# Side-chain swaps in a minibinder against a DUF6129 domain-containing protein

The target was a DUF6129 domain-containing protein from Pseudomonadota.

Target sequence: MISQTLLDDVVRQAEQGVLGESLLASLRSAHPGVHFTCCMDDDVVVNAKPVVERPGFNVYLVNSCDHCSVLTNDLDSASGIVLAEIIED

Starting minibinder: GEARLQALIEWLRSPPINDLDALYDEPGGLRRLRALNRHRKILEALLAEHPDHPALQRAWAKNEKRRERVFSNFPSLRPYENQ

Predicted starting complex, target first:
């Protein structure tokens, strides 16, 4: 239930801003039906495959149900987006 | 010794909870915040003993950033910031 247009807007805003509370507030206001979270990329499960890769962050899609949240690469089944910051140690 | 300190720092830099739901819903966010605060107390003690240790300073900064991400995800958790 996430459109490509919505995903493109999320990527554009993330590229222009800093991952954090202000960005998430903007995305939630623009796209109220989608669940947004951010984290560090190493906080995402092992072997996760992002739908979008950028130098400073990865984007993952989530399908949430009553019992659990799972990663998906299918826009039609997705209900949420994770913005995962890439931090070099 | 230094090898033990290095292992502890690596643990403190690691994700405090290895669970996707801890990123995605508020009860999970609270569990994550509390784990980060426990790690923060350990980091405070280590930095008191080694105030100029670069790896400890980086571990502290990473803990701070992870805590801010919890508040970005779940602003309602900010009152629990120091719990």

All structures and outcomes described here are computed predictions, and none has been checked by experiment.

## Round 1: K to R at position 62

Swapping K for R at position 62, in the binder's helix 4, ranked better than the start and became the baseline. Like the lysine, the arginine lay against target M40 and formed salt bridges with target D42 and D89. Its broad guanidinium group may suit these carboxylates better, but the unchanged partners left the gain unexplained.

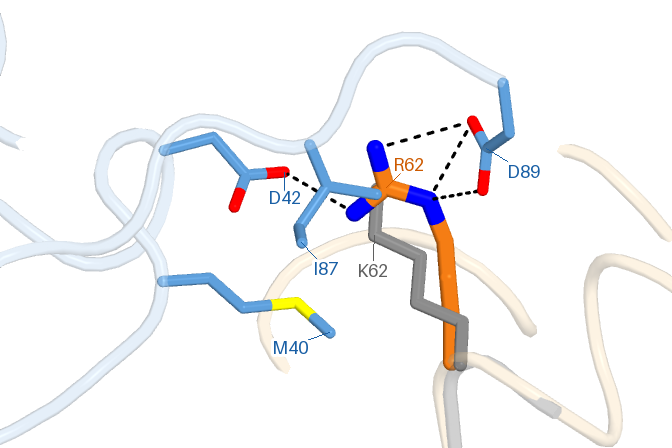
K to R at position 62, with the old side chain in gray, the new one in orange, and target M40, D42, I87 and D89 in blue. In every panel, a dashed line is a polar contact in that particular model; a bond that most other predictions lack is treated as absent in the text.

## Round 2: Y to V at position 24

Predicted affinity increased with Y to V at position 24, in helix 2, and the swap was kept. The tyrosine had spread across target H35, T37, V62, S64, S69 and V82, whereas valine retained only the hydrogen bond from its own backbone to H35. Lost contacts do not explain a gain, though the large ring may have fitted this strand surface at some cost in strain or burial of its hydroxyl.

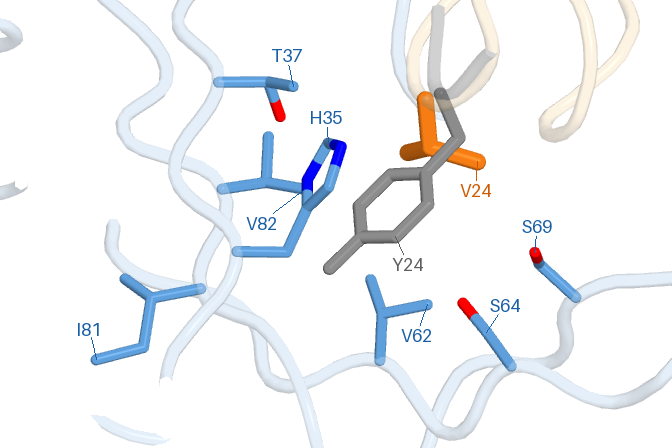
Y to V at position 24, beside target H35, T37, V62, S64, S69 and V82.

## Round 3: R to M at position 69

The calculation favored R to M at position 69, in helix 4, and this swap joined the baseline. The arginine had made a salt bridge with target E85 and a hydrogen bond to the backbone of target L19. Methionine gave up both but stayed against target C38, C39 and E85. A flexible, nonpolar chain probably suited the cysteine patch and avoided the cost of partly burying a charge.

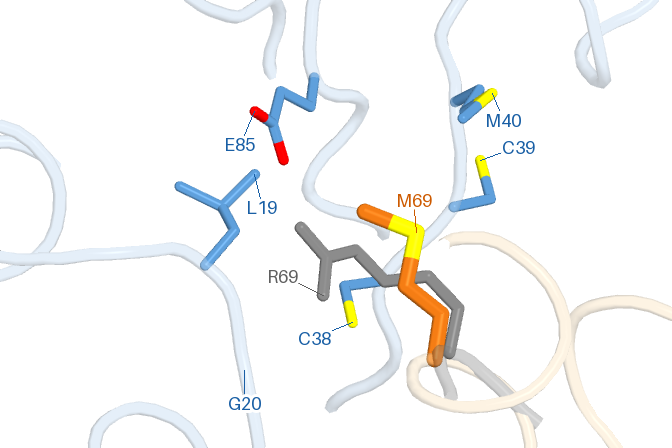
R to M at position 69, with target L19, C38, C39, M40 and E85.

## Round 4: P to K at position 79

P to K at position 79 left the ranking about where it was, so the baseline stood. Neither residue at this binder loop position made a lasting contact with the target, which probably left the added charge with little to act on.

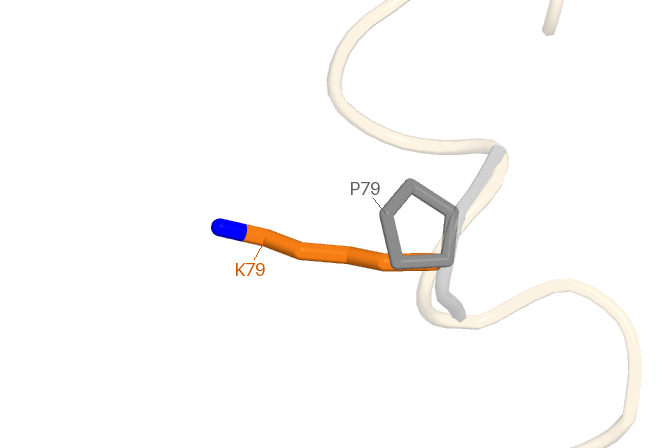
P to K at position 79, with no target residue near enough to be drawn.

## Round 5: L to K at position 23

With L to K at position 23, in helix 2, the binder was predicted to bind more weakly, and leucine stayed. It had rested against target C39, D43 and V44. Lysine kept C39, D43 and the backbone hydrogen bond to target T37, and added a hydrogen bond to the D43 backbone, but it lost V44. Binder P15 and R66 also lost their contacts with target D42. The likely problem was a charge placed in a partly nonpolar site without a salt bridge to compensate.

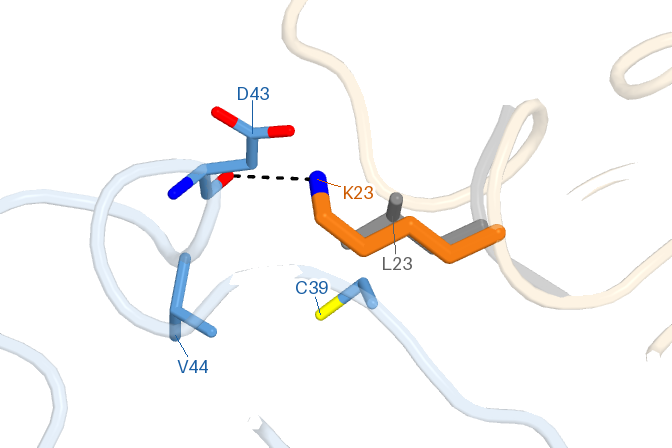
L to K at position 23, next to target C39, D43 and V44.

## Round 6: R to V at position 32

R to V at position 32, in helix 3, was neither favored nor disfavored and was not adopted. The arginine had lain against target D43 in a salt bridge, while valine had no consistent partner, so that bridge appeared dispensable. Binder P15 and R66 again let go of target D42, this time without penalty, suggesting that those losses were not the main trouble in round 5.

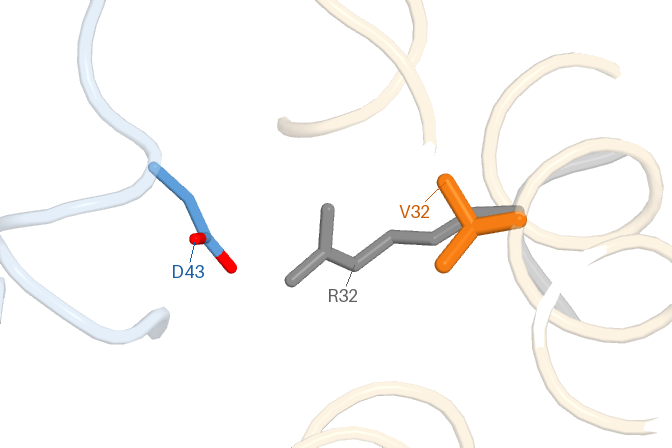
R to V at position 32, shown with target D43.

## Round 7: D to E at position 21

Predicted affinity was essentially unchanged by D to E at position 21, in helix 2, and the baseline kept aspartate. Its hydrogen bond to the backbone of target S69 disappeared with the longer glutamate, which only grazed target C68 and S69. That bond seemed to contribute little, perhaps because water could replace it.

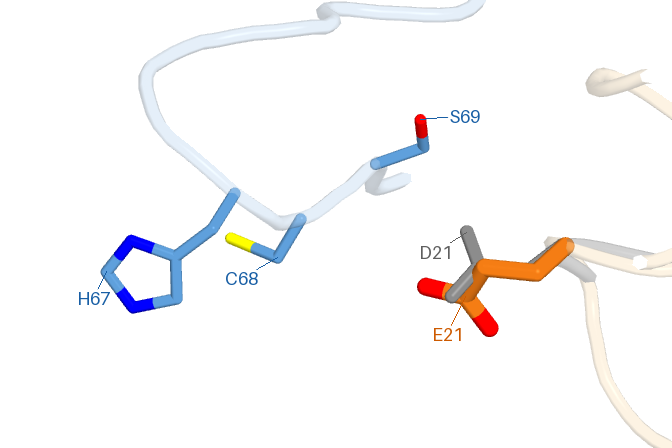
D to E at position 21, near target H67, C68 and S69.

## Round 8: D to K at position 21

Reversing the charge, with D to K at position 21, ranked level with the baseline and was set aside. Lysine also gave up the hydrogen bond to target S69 and merely brushed target H67, C68 and S69. With acid and base faring alike, this part of the target showed no evident charge preference.

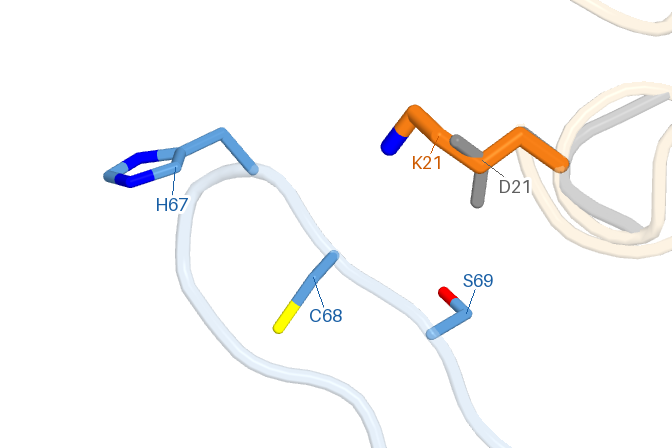
D to K at position 21, alongside target H67, C68 and S69.

## Round 9: N to Q at position 73

N to Q at position 73, in helix 4, was inferior by the score and was dropped. The asparagine had fitted against target T37 and C38 and hydrogen-bonded to the C38 backbone. Glutamine lost C38 and bonded to T37 instead, while keeping its own backbone bond to target R28. Binder L23 also lost target T37 and V44, and binder S72 lost its bond to R28. The extra methylene probably carried the amide past its backbone partner and unsettled the surrounding fit.

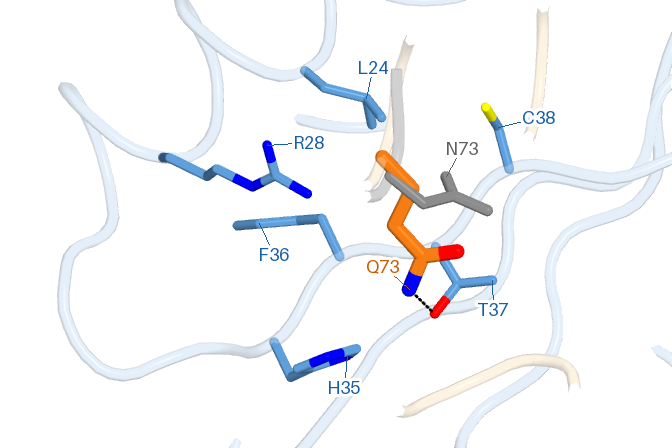
N to Q at position 73, with target R28, T37 and C38 among the surrounding residues.

## Round 10: L to T at position 20

The calculation was indifferent to L to T at position 20, in helix 2, and leucine remained. It had covered target S69, V70 and L71. The smaller threonine still reached S69 and L71, and binder V24 picked up a contact with S69. A full-sized hydrophobic side chain did not appear necessary on this strand.

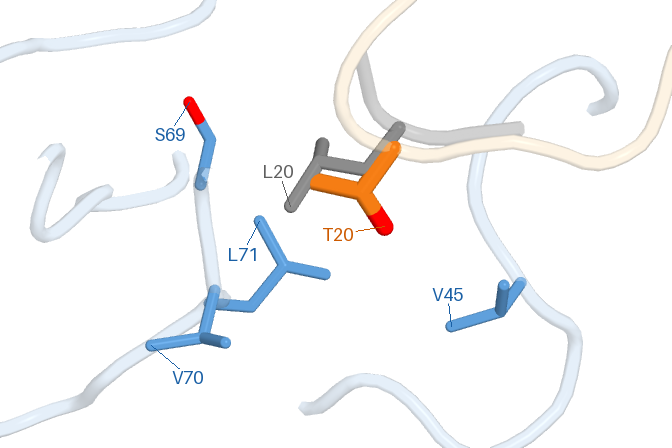
L to T at position 20, beside target V45, S69, V70 and L71.

## Round 11: F to L at position 74

Predicted affinity decreased with F to L at position 74, in the loop after helix 4, so phenylalanine was retained. Its ring had leaned on target T37, whereas leucine made no persistent target contact, and binder L23 slipped away from target V44. The reach and flat face of the ring seemed to supply something that hydrophobicity alone did not.

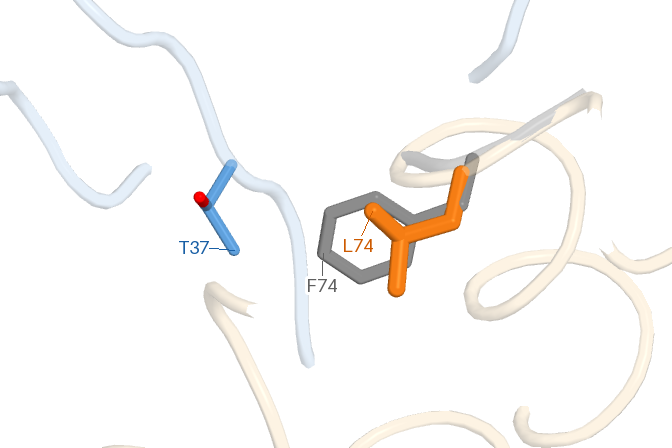
F to L at position 74, shown with target T37.

## Round 12: R to Y at position 32

R to Y at position 32 was about equal to the baseline by the score and was not carried forward. Tyrosine stayed against target D43, replacing the salt bridge with a hydrogen bond. Together with the valine result, this suggested that it mattered little how, or whether, this position engaged D43.

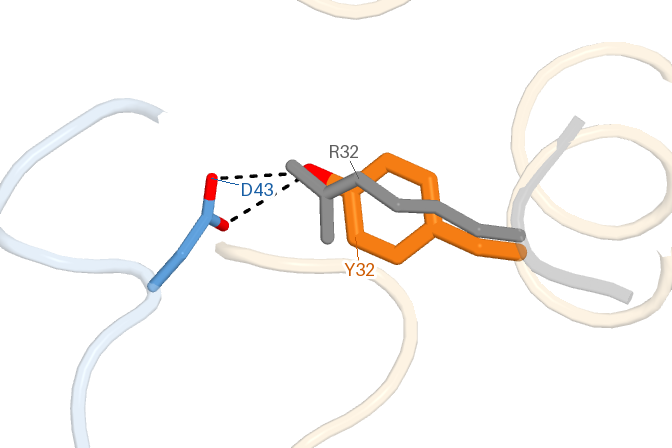
R to Y at position 32, next to target D43.

## Round 13: D to Q at position 21

With D to Q at position 21, the binder was predicted to bind about as tightly as before, and the baseline held. Glutamine preserved the hydrogen bond to the backbone of target S69, added one to its side chain and touched target C68. Meanwhile binder L23 lost target T37 and V44. These changes may have offset each other, but a tolerant position was the simpler reading of all the variants here.

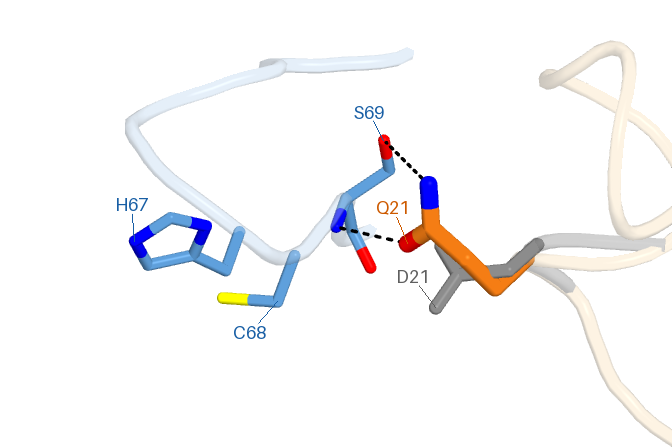
D to Q at position 21, near target H67, C68 and S69.

## Round 14: P to I at position 75

The ranking hardly moved with P to I at position 75, and this binder loop kept its proline. A glancing contact with target R28 gave way to an equally marginal one with target E21. Binder P15 and R66 lost target D42, and binder L23 lost target V44, at no apparent cost. Those same losses were therefore unlikely to explain round 5 alone, which pointed again to the lysine itself.

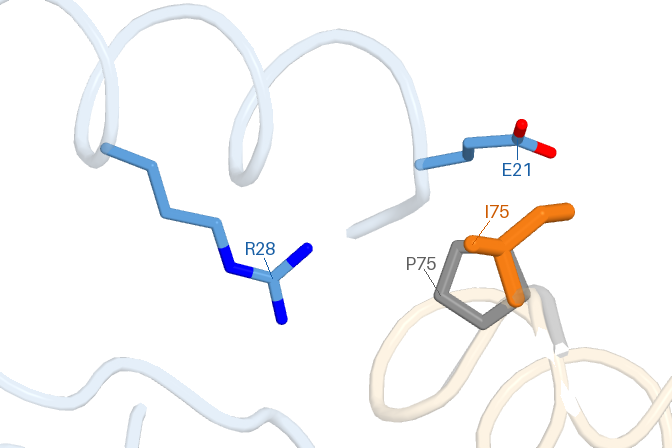
P to I at position 75, with target E21 and R28.

## Round 15: S to F at position 72

S to F at position 72, in helix 4, made no clear difference to predicted affinity and was not kept. Both residues sat against target G20 and E21 and bonded through their backbone to target R28. Phenylalanine lost the serine's hydrogen bond to the E21 backbone but reached target C38, while binder L23 lost target V44. Added nonpolar contact may have balanced the missing bond.

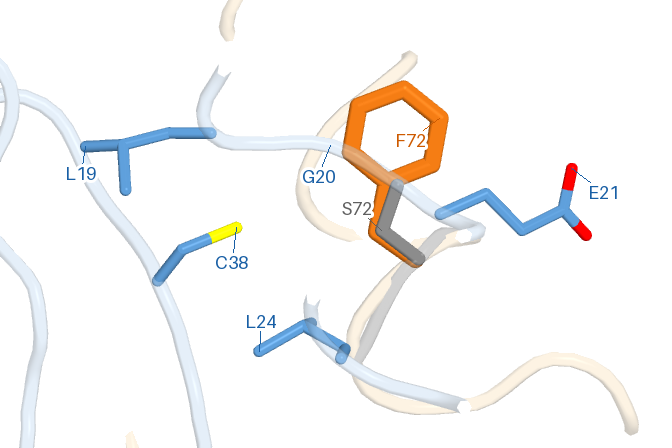
S to F at position 72, among target L19, G20, E21, L24 and C38.

## Round 16: P to A at position 16

P to A at position 16, in the loop before helix 2, ranked about the same and left the baseline unchanged. Proline had only skimmed target D43, and alanine had no regular partner. Binder P15 lost target D42 and binder L23 lost target V44, but neither those contacts nor the proline's rigidity seemed important.

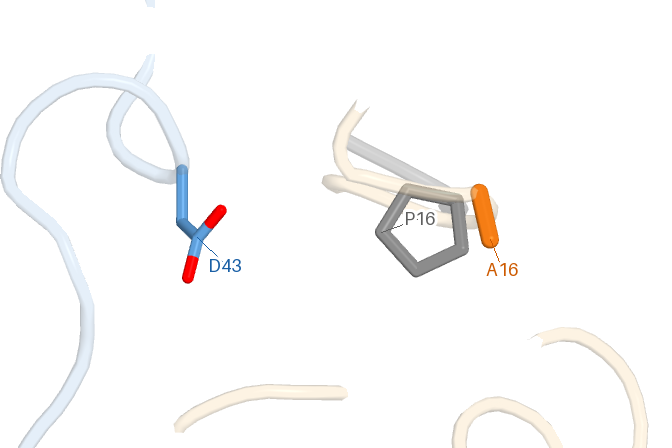
P to A at position 16, shown with target D43.

## The final design: K to R at 62, Y to V at 24 and R to M at 69

The best design was the baseline reached in round 3. It ranked far better than the start, and its interface was predicted with confidence.

Final minibinder: GEARLQALIEWLRSPPINDLDALVDEPGGLRRLRALNRHRKILEALLAEHPDHPALQRAWARNEKRREMVFSNFPSLRPYENQ

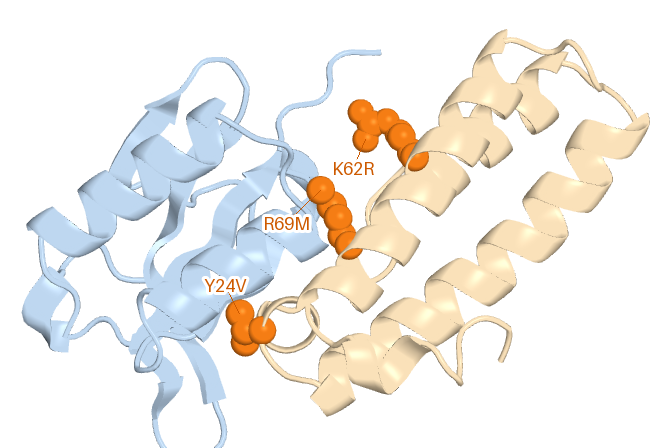
The whole final complex, with the target in pale blue, the binder in pale orange, and the side chains that differ from the start as orange spheres.

## What this target wants from a binder

The predictions favored a close, uncharged fit around the target strand from T37 to C39. On the binder, that meant nonpolar leucine at 23, methionine at 69, the short amide of asparagine at 73 for the C38 backbone, and an aromatic ring at 74. Beside target H35, a compact valine at binder position 24 was preferred to tyrosine, even though it touched less of the target.

Toward the acidic target residues D42 and D89, the calculation favored arginine over lysine at binder position 62. Binder R13, K65, R66 and R78 also formed modelled salt bridges, but they were never swapped, so their importance remained unknown. Binder positions 16, 20, 21, 32, 72, 75 and 79 tolerated the alternatives tried without improving.

The choices to avoid, according to the predictions, were lysine at 23, tyrosine at 24, arginine at 69, the longer amide at 73 and leucine in place of the ring at 74. Extra hydrogen bonds or salt bridges were no guarantee of higher predicted affinity. The favored pattern was a set of well-sized neutral side chains along the target's strands, with arginine facing D42 and D89.